# Fitting a minibinder to the helices of an ArsR-type protein

The binder covers a largely helical surface of an HTH arsR-type domain-containing protein. One part of this surface lies near the start of the target chain and the other toward its end, and together they mix aromatic and aliphatic side chains with polar and charged ones. The binder, an 80-residue miniprotein, meets them with its β-strands and loops.

Target sequence: MVTYRTDAAWVALADGTRRAIVERLAHGPSAVGELARDLPISRPAVSQHLKVLKSAGLVRDRAAGTRRVYQLDPAGLQALRTDLDRFWTQALVGYAQTIDEMNEGAP

Starting binder: MKKIDIFFAEVEGYLFLVLVGETEDYLFFFPLYIPEGNIYEVIFDKKKGSLRFKALSKKNIKNAEEIAKKIVKNYLKKLQ

Folding the sequences together gives this model.
Amino acid sequence: MVTYRTDAAWVALADGTRRAIVERLAHGPSAVGELARDLPISRPAVSQHLKVLKSAGLVRDRAAGTRRVYQLDPAGLQALRTDLDRFWTQALVGYAQTIDEMNEGAP
Amino acid sequence: MKKIDIFFAEVEGYLFLVLVGETEDYLFFFPLYIPEGNIYEVIFDKKKGSLRFKALSKKNIKNAEEIAKKIVKNYLKKLQ
């Protein structure tokens, strides 16, 4: 129960284009047209990627006149940060065990 | 250990998030299997040019060592 929404977020970020979209949105909200201009992909492709990102909880949108403006979703980003901190802690535990093994005379 | 990289890798249908750490003599790779959360450790000895594998989780995917080493070998080729 605790982890399945975060799993969707990591799967969404496996795609390089979706990572590029998220990176661009880190600099501020943007509409589809602006994203398409800044990325080497079509407006329909940007729209499809944003749909996946929104479903994964990483972006949200709002109406601004006749346009939809997308931005990063703080809750989704916080969940990813928490997961990444957990992964790094697990890595450090493994590293520490390996260093101990090397010092105990393992070849 | 200094964290120097993070990247995604997909091998044989398995998706990983990989953290890379560096010490004077080694590169440490920690492939994390998504979505199950299995974590591995592959150590590249810079002097010997050898790889060493360790599973850090109780559950493991089939052929984890082969897959994890393949990820690392592909990464190291890009550094040439």

All structures and outcomes here come from computer prediction, and none has been measured. Each mutant is built from the current lead, meaning the best design so far, and compared with it. Residues belong to the binder unless marked as the target's.

## 1. F28→Q

F28, on strand 3, rests against target Y95 and T98. With glutamine here, the modelled interaction gets far weaker, and the substitution is dropped. No reliable binding pose emerges, which suggests that a flexible amide cannot replace a broad nonpolar ring beside the tyrosine.

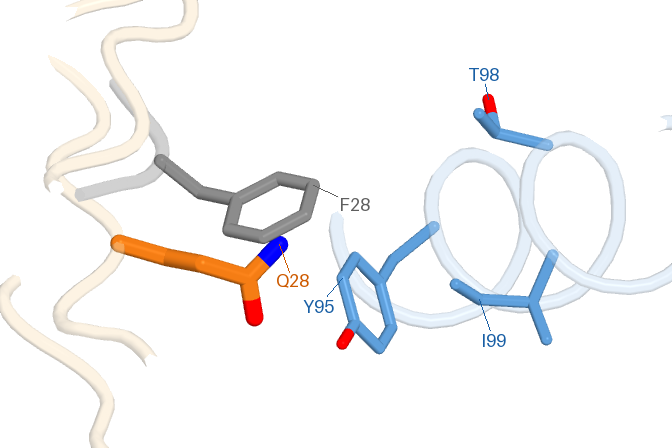
F28→Q beside target Y95, T98 and I99, with the old side chain gray, the new one orange and target residues blue. Here and below, any dashes link polar atoms that lie close in one sampled model; the text follows the consensus of the predictions, so the two can differ.

## 2. K54→E

K54, on strand 5, forms a salt bridge with target E101. The mutant scores below the current lead in predicted binding, so lysine stays. Glutamate puts a negative charge near target E101, probably turning attraction into repulsion.

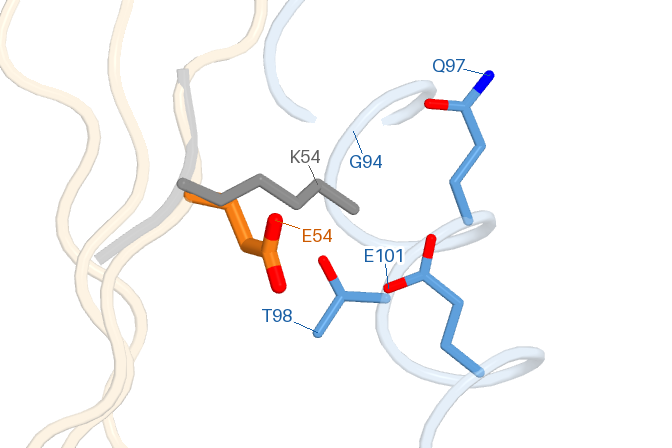
K54→E with target G94, Q97, T98 and E101.

## 3. E41→F

From strand 4, E41 hydrogen-bonds to target T98 and the backbone of target Y95. Phenylalanine weakens the modelled interaction and is not kept. Its ring lies against the same residues but cannot make those bonds, while L15 loses target V11 and F28 loses target T98. This spot seems to suit a polar group better than nonpolar bulk.

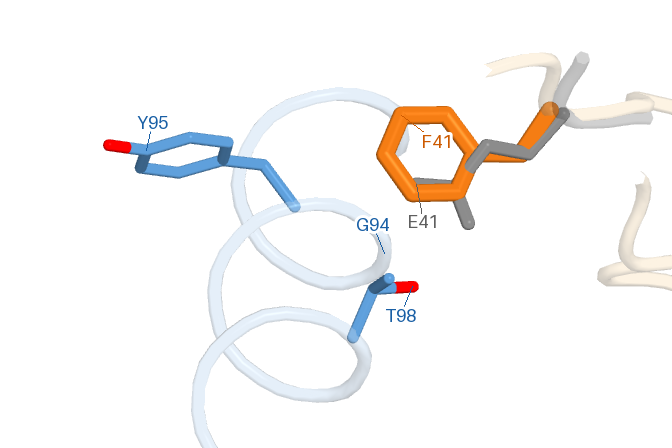
E41→F with target G94, Y95 and T98.

## 4. F30→I

F30, on strand 3, covers target A91. The prediction puts this mutant far below the current lead, which stands. The binder can no longer be placed with confidence. Alanine's small side chain leaves room for a large partner, and the shorter, branched isoleucine may fail to fill it.

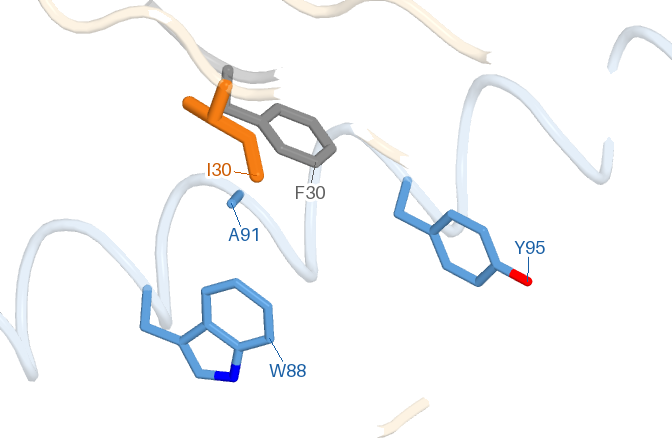
F30→I with target W88, A91 and Y95.

## 5. F8→L

On strand 1, F8 touches target W10, L13, A14 and R19. Leucine leaves the modelled interaction about level, and F8 is retained. The smaller side chain reaches only target L13 and A14, apparently enough nonpolar contact in this design.

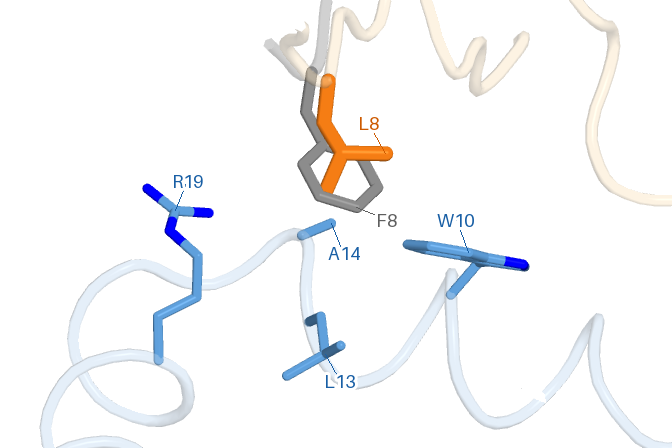
F8→L with target W10, L13, A14 and R19.

## 6. F8→E/L56→V

F8 occupies that same patch, while the loop residue L56 lies over target G94. Predicted binding falls far below the current lead, and the pair is discarded. There is no dependable pose to inspect. A carboxylate among mostly nonpolar neighbours is a plausible cause, but the shorter valine could also contribute.

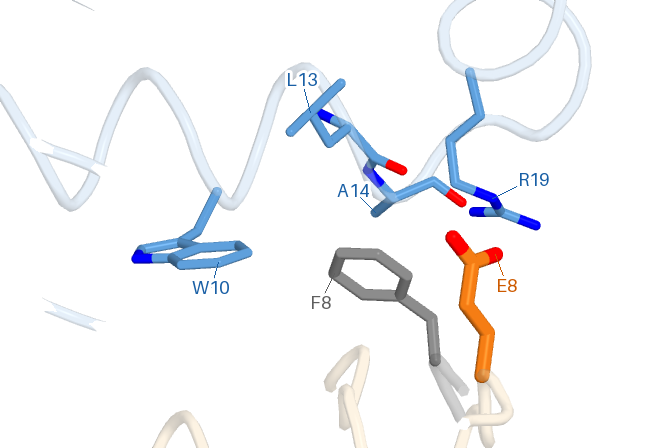
F8→E with target W10, L13, A14 and R19, shown with the mutant laid onto the earlier design's pose.

## 7. R52→Y

R52, on strand 5, only grazes target T98 and M102. The mutant scores about level with the current lead in the model and is not adopted. Tyrosine settles against both residues, T23 gains a hydrogen bond to target Y95, and Y26 reaches target Y95 and I99. However, F28 loses target T98 and L56 loses target G94, so gains and losses may cancel.

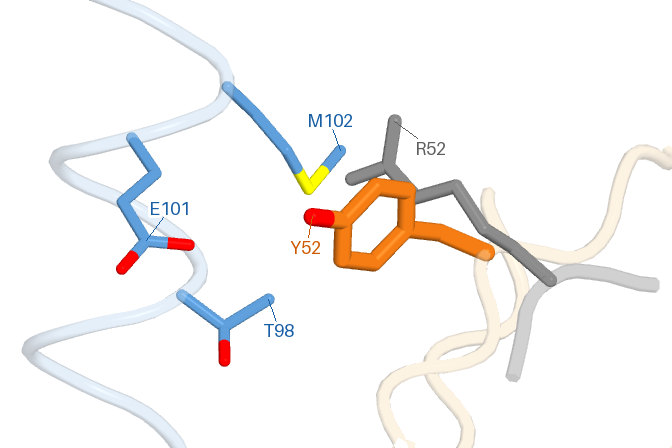
R52→Y with target T98, E101 and M102.

## 8. P35→I

The loop residue P35 sits against target D7. Predicted binding is essentially unchanged, and proline remains. Isoleucine merely brushes target D7 and V11, suggesting that close contact here contributes little.

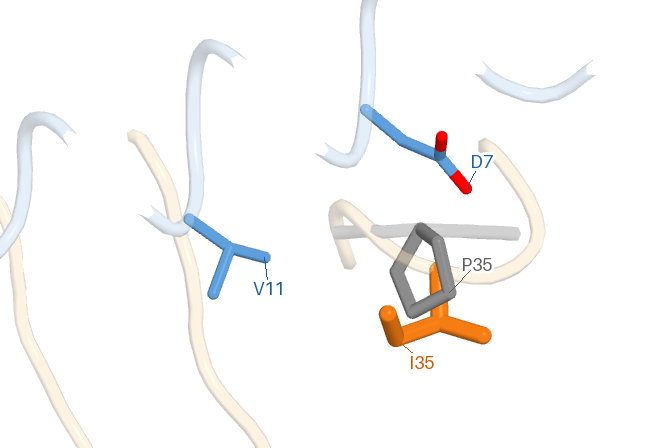
P35→I with target D7 and V11.

## 9. L15→P/E41→Q

L15, on strand 2, touches target V11 and A14, and E41 hydrogen-bonds to target T98 and the Y95 backbone. The modelled interaction gets stronger, making this mutant the current lead.

P15 keeps target A14, while I34 picks up target V11. Q41 retains the bond to target T98 but not the backbone bond, and I43 loses target T98. These contacts do not readily explain the gain. Glutamine may help by keeping a polar link without a charge near target E101, but neither substitution is tested alone.

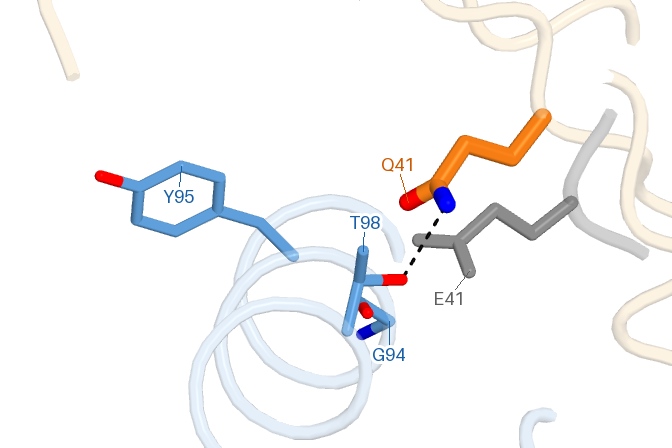
E41→Q with target G94, Y95 and T98.

## 10. K3→L

K3, on strand 1, leans against target W88. This mutant scores above the current lead in predicted binding and takes its place. Leucine meets the same tryptophan, probably offering a compact nonpolar surface without a charged tip that needs water.

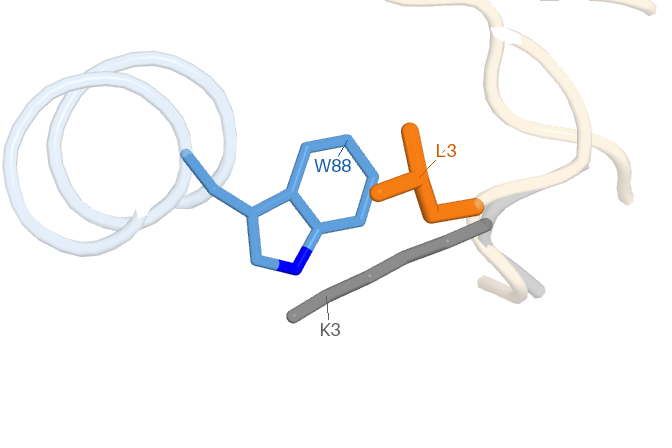
K3→L with target W88.

## 11. S57→M

In the current lead, the loop residue S57 lightly touches target M1 and V2. The modelled interaction holds roughly steady, so serine stays. Methionine contacts target V2 and T3, but L56 loses a backbone hydrogen bond to target V2 and K58 loses target M1. It appears to be an even trade.

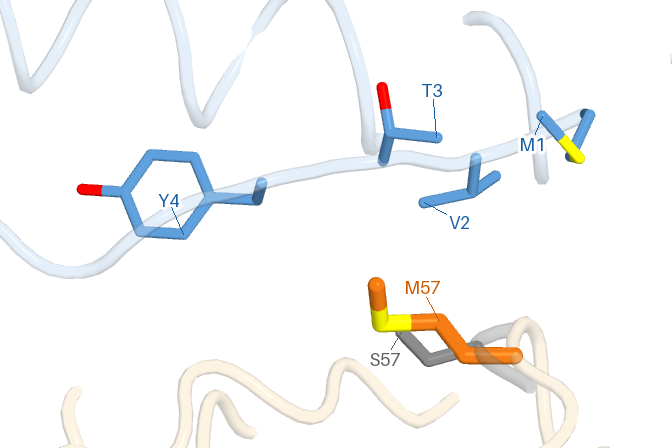
S57→M with target M1, V2, T3 and Y4.

## 12. L3→M

The recently introduced L3 rests on target W88. Methionine makes little difference to predicted binding, and leucine is kept. The contact persists, as might be expected of another nonpolar side chain of similar size.

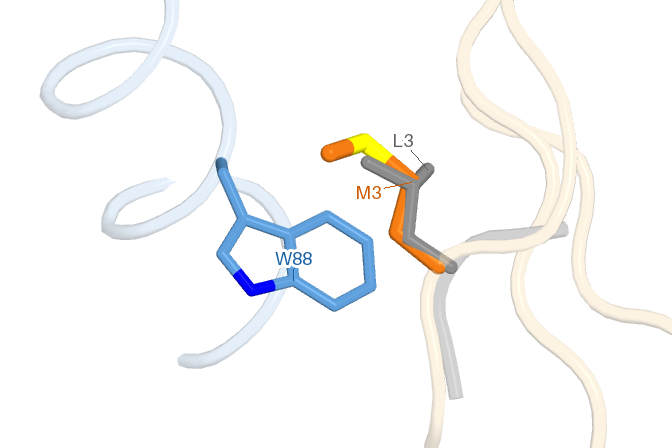
L3→M with target W88.

## 13. L17→E/L19→Y

On strand 2, L17 touches target W10 and F87, and L19 touches target F87 and W88. The modelled interaction becomes much weaker, and both leucines stay. The mutant has no trustworthy pose. Burying a charge among aromatic rings is likely costly, and tyrosine may crowd them, though the two effects cannot be separated.

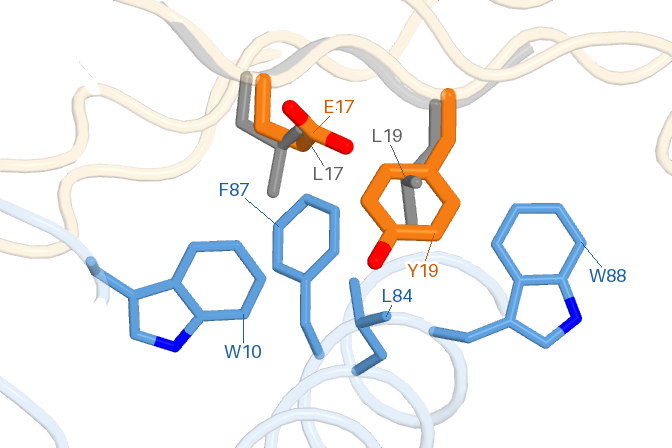
L17→E/L19→Y with target W10, L84, F87 and W88.

## 14. F8→L/S57→G

F8 now contacts target W10, L13 and R19, while S57 skims target M1 and V2. The pair scores far below the current lead in the prediction and is rejected.

L8 keeps target L13 and R19, and G57 makes no consistent contact. F28 gains target T98 and I39 gains target Q90, but I34 loses target A14, and both I34 and G37 lose backbone hydrogen bonds to target T6. Because F8→L alone was neutral in mutant 5, glycine's flexibility is a suspect. The lead has changed since then, however, so leucine may also matter.

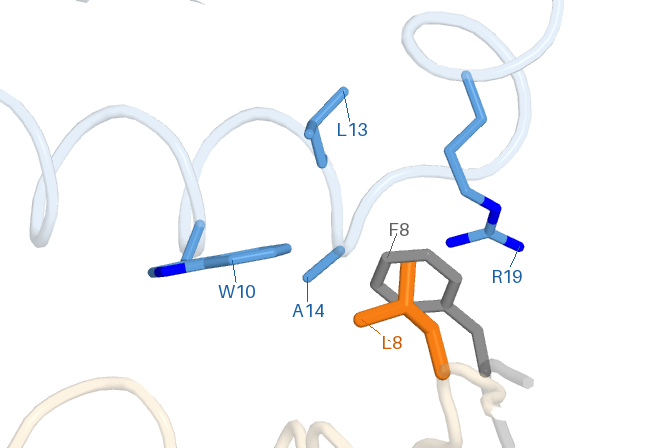
F8→L with target W10, L13, A14 and R19.

## 15. I6→S/L19→Y

I6, on strand 1, touches target L84, and L19 lies against target F87 and W88. Predicted binding drops steeply, leaving the current lead in place.

S6 has no lasting target contact, while Y19 reaches target L84, F87 and W88. I39 gains target Q90 and A91, but L32 loses target Y4, and I34 loses target A14 and its backbone bond to target T6. The binder may have shifted to accommodate tyrosine. Both mutants carrying L19→Y fare poorly, yet each has a second substitution that could be responsible.

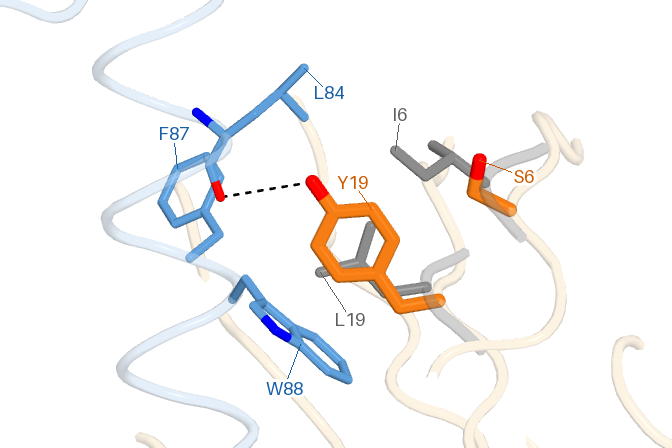
I6→S/L19→Y with target L84, F87 and W88.

## 16. F28→E/K54→A

F28 rests against target Y95, and K54 pairs with target E101. The modelled interaction gets far weaker, and neither substitution is kept. E28 still touches target Y95, but A54 cannot form the salt bridge. T23 also loses target Y95, and L56 loses target V2. In light of mutants 1 and 2, both substitutions plausibly contribute.

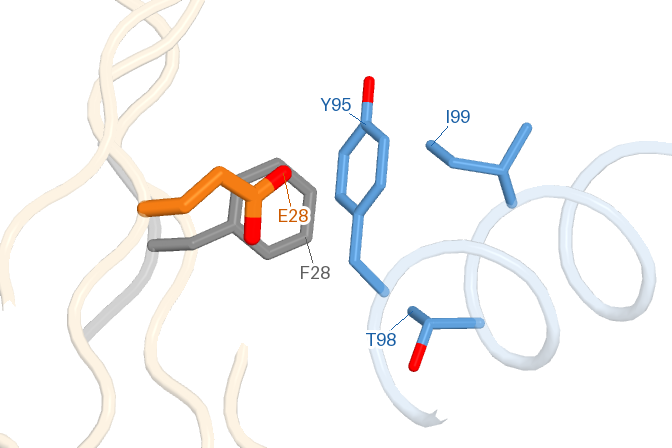
F28→E with target Y95, T98 and I99.

## 17. L3→F

L3 is in contact with target W88. Phenylalanine scores below the current lead in the model, so leucine remains. The ring still touches the tryptophan, and the contacts do not explain the decline. It may fit less comfortably than the more adaptable leucine or methionine.

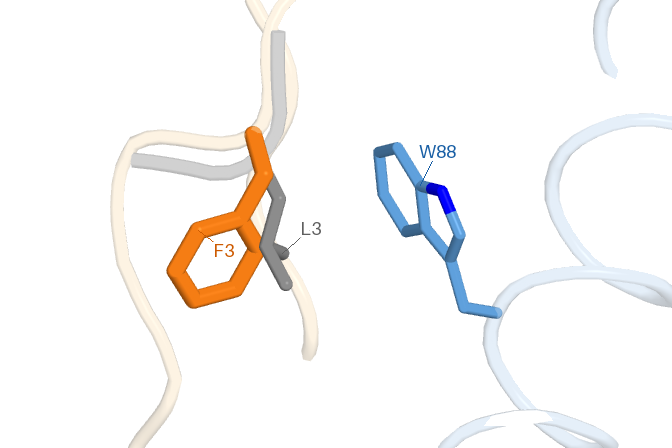
L3→F with target W88.

## 18. T23→Q

T23, on strand 2, sits against target Y95. The predicted result is a near tie, and threonine is retained. Glutamine makes only glancing contact, which suggests that snug packing here is dispensable.

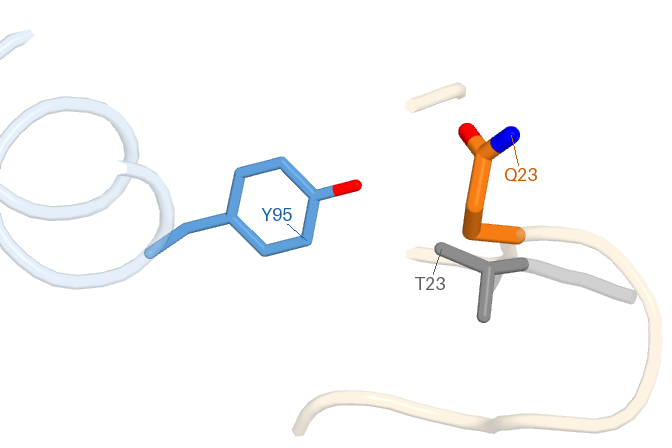
T23→Q with target Y95.

## 19. L32→R

L32, on strand 3, touches target Y4 and F87. With arginine the modelled interaction gets stronger, and this mutant becomes the current lead.

R32 stays against target F87 and adds a salt bridge to target D83. Elsewhere, M1 gains target L92, F28 gains target T98 and I39 gains target Q90. The ion pair and extra packing seem to outweigh the nearby positive charge of target R86, the loss of I6's contact with target L84, and the loss of the backbone bonds from I34 and G37 to target T6.

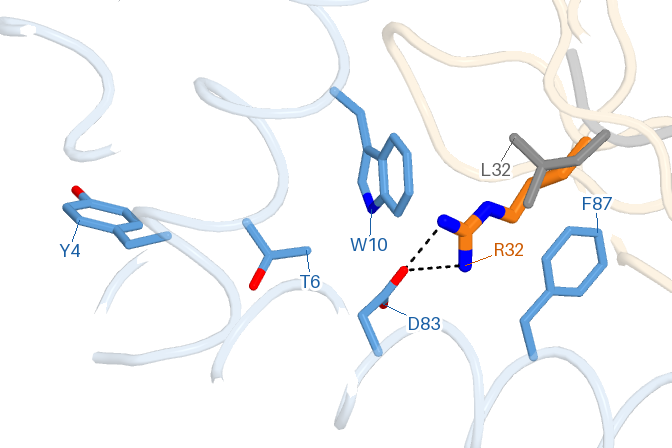
L32→R with target Y4, T6, W10, D83 and F87.

## The resulting design

The best design carries K3→L/L15→P/L32→R/E41→Q. It scores far above the starting binder in predicted binding, and its interface is modelled with confidence.

Final binder: MKLIDIFFAEVEGYPFLVLVGETEDYLFFFPRYIPEGNIYQVIFDKKKGSLRFKALSKKNIKNAEEIAKKIVKNYLKKLQ

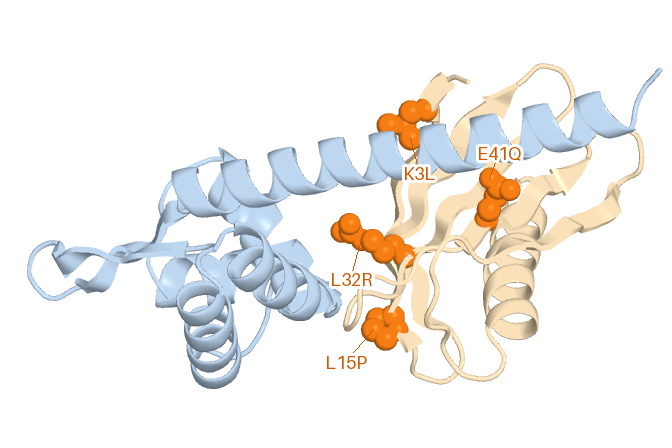
The whole final complex, with the target pale blue, the binder pale orange and side chains that differ from the start as orange spheres.

## What this target wants from a binder

The predictions favor nonpolar coverage of the target's aromatic residues. The clearest cases are F28 against target Y95 and T98, and F30 over target F87 and A91. Leucines at 17 and 19 cover target W10, F87 and W88, although the evidence for them comes from paired substitutions. Position 3 prefers leucine or methionine beside target W88. At position 8, phenylalanine is the safer choice, with leucine tolerated in the starting design.

Around this core, the predictions favor matched polar partners: lysine at 54 for target E101, arginine at 32 for target D83, and a side chain at 41 that can hydrogen-bond to target T98. Glutamine serves there, with its gain seen only alongside P15.

They argue against a polar side chain at 28, isoleucine at 30, an acid at 54 and phenylalanine at 3 or 41. Acids at 8 or 17, tyrosine at 19, serine at 6 and glycine at 57 also warrant caution, though none is tested alone. The single substitutions at 23, 35, 52 and 57 change little, so added contact by itself does not guarantee stronger predicted binding.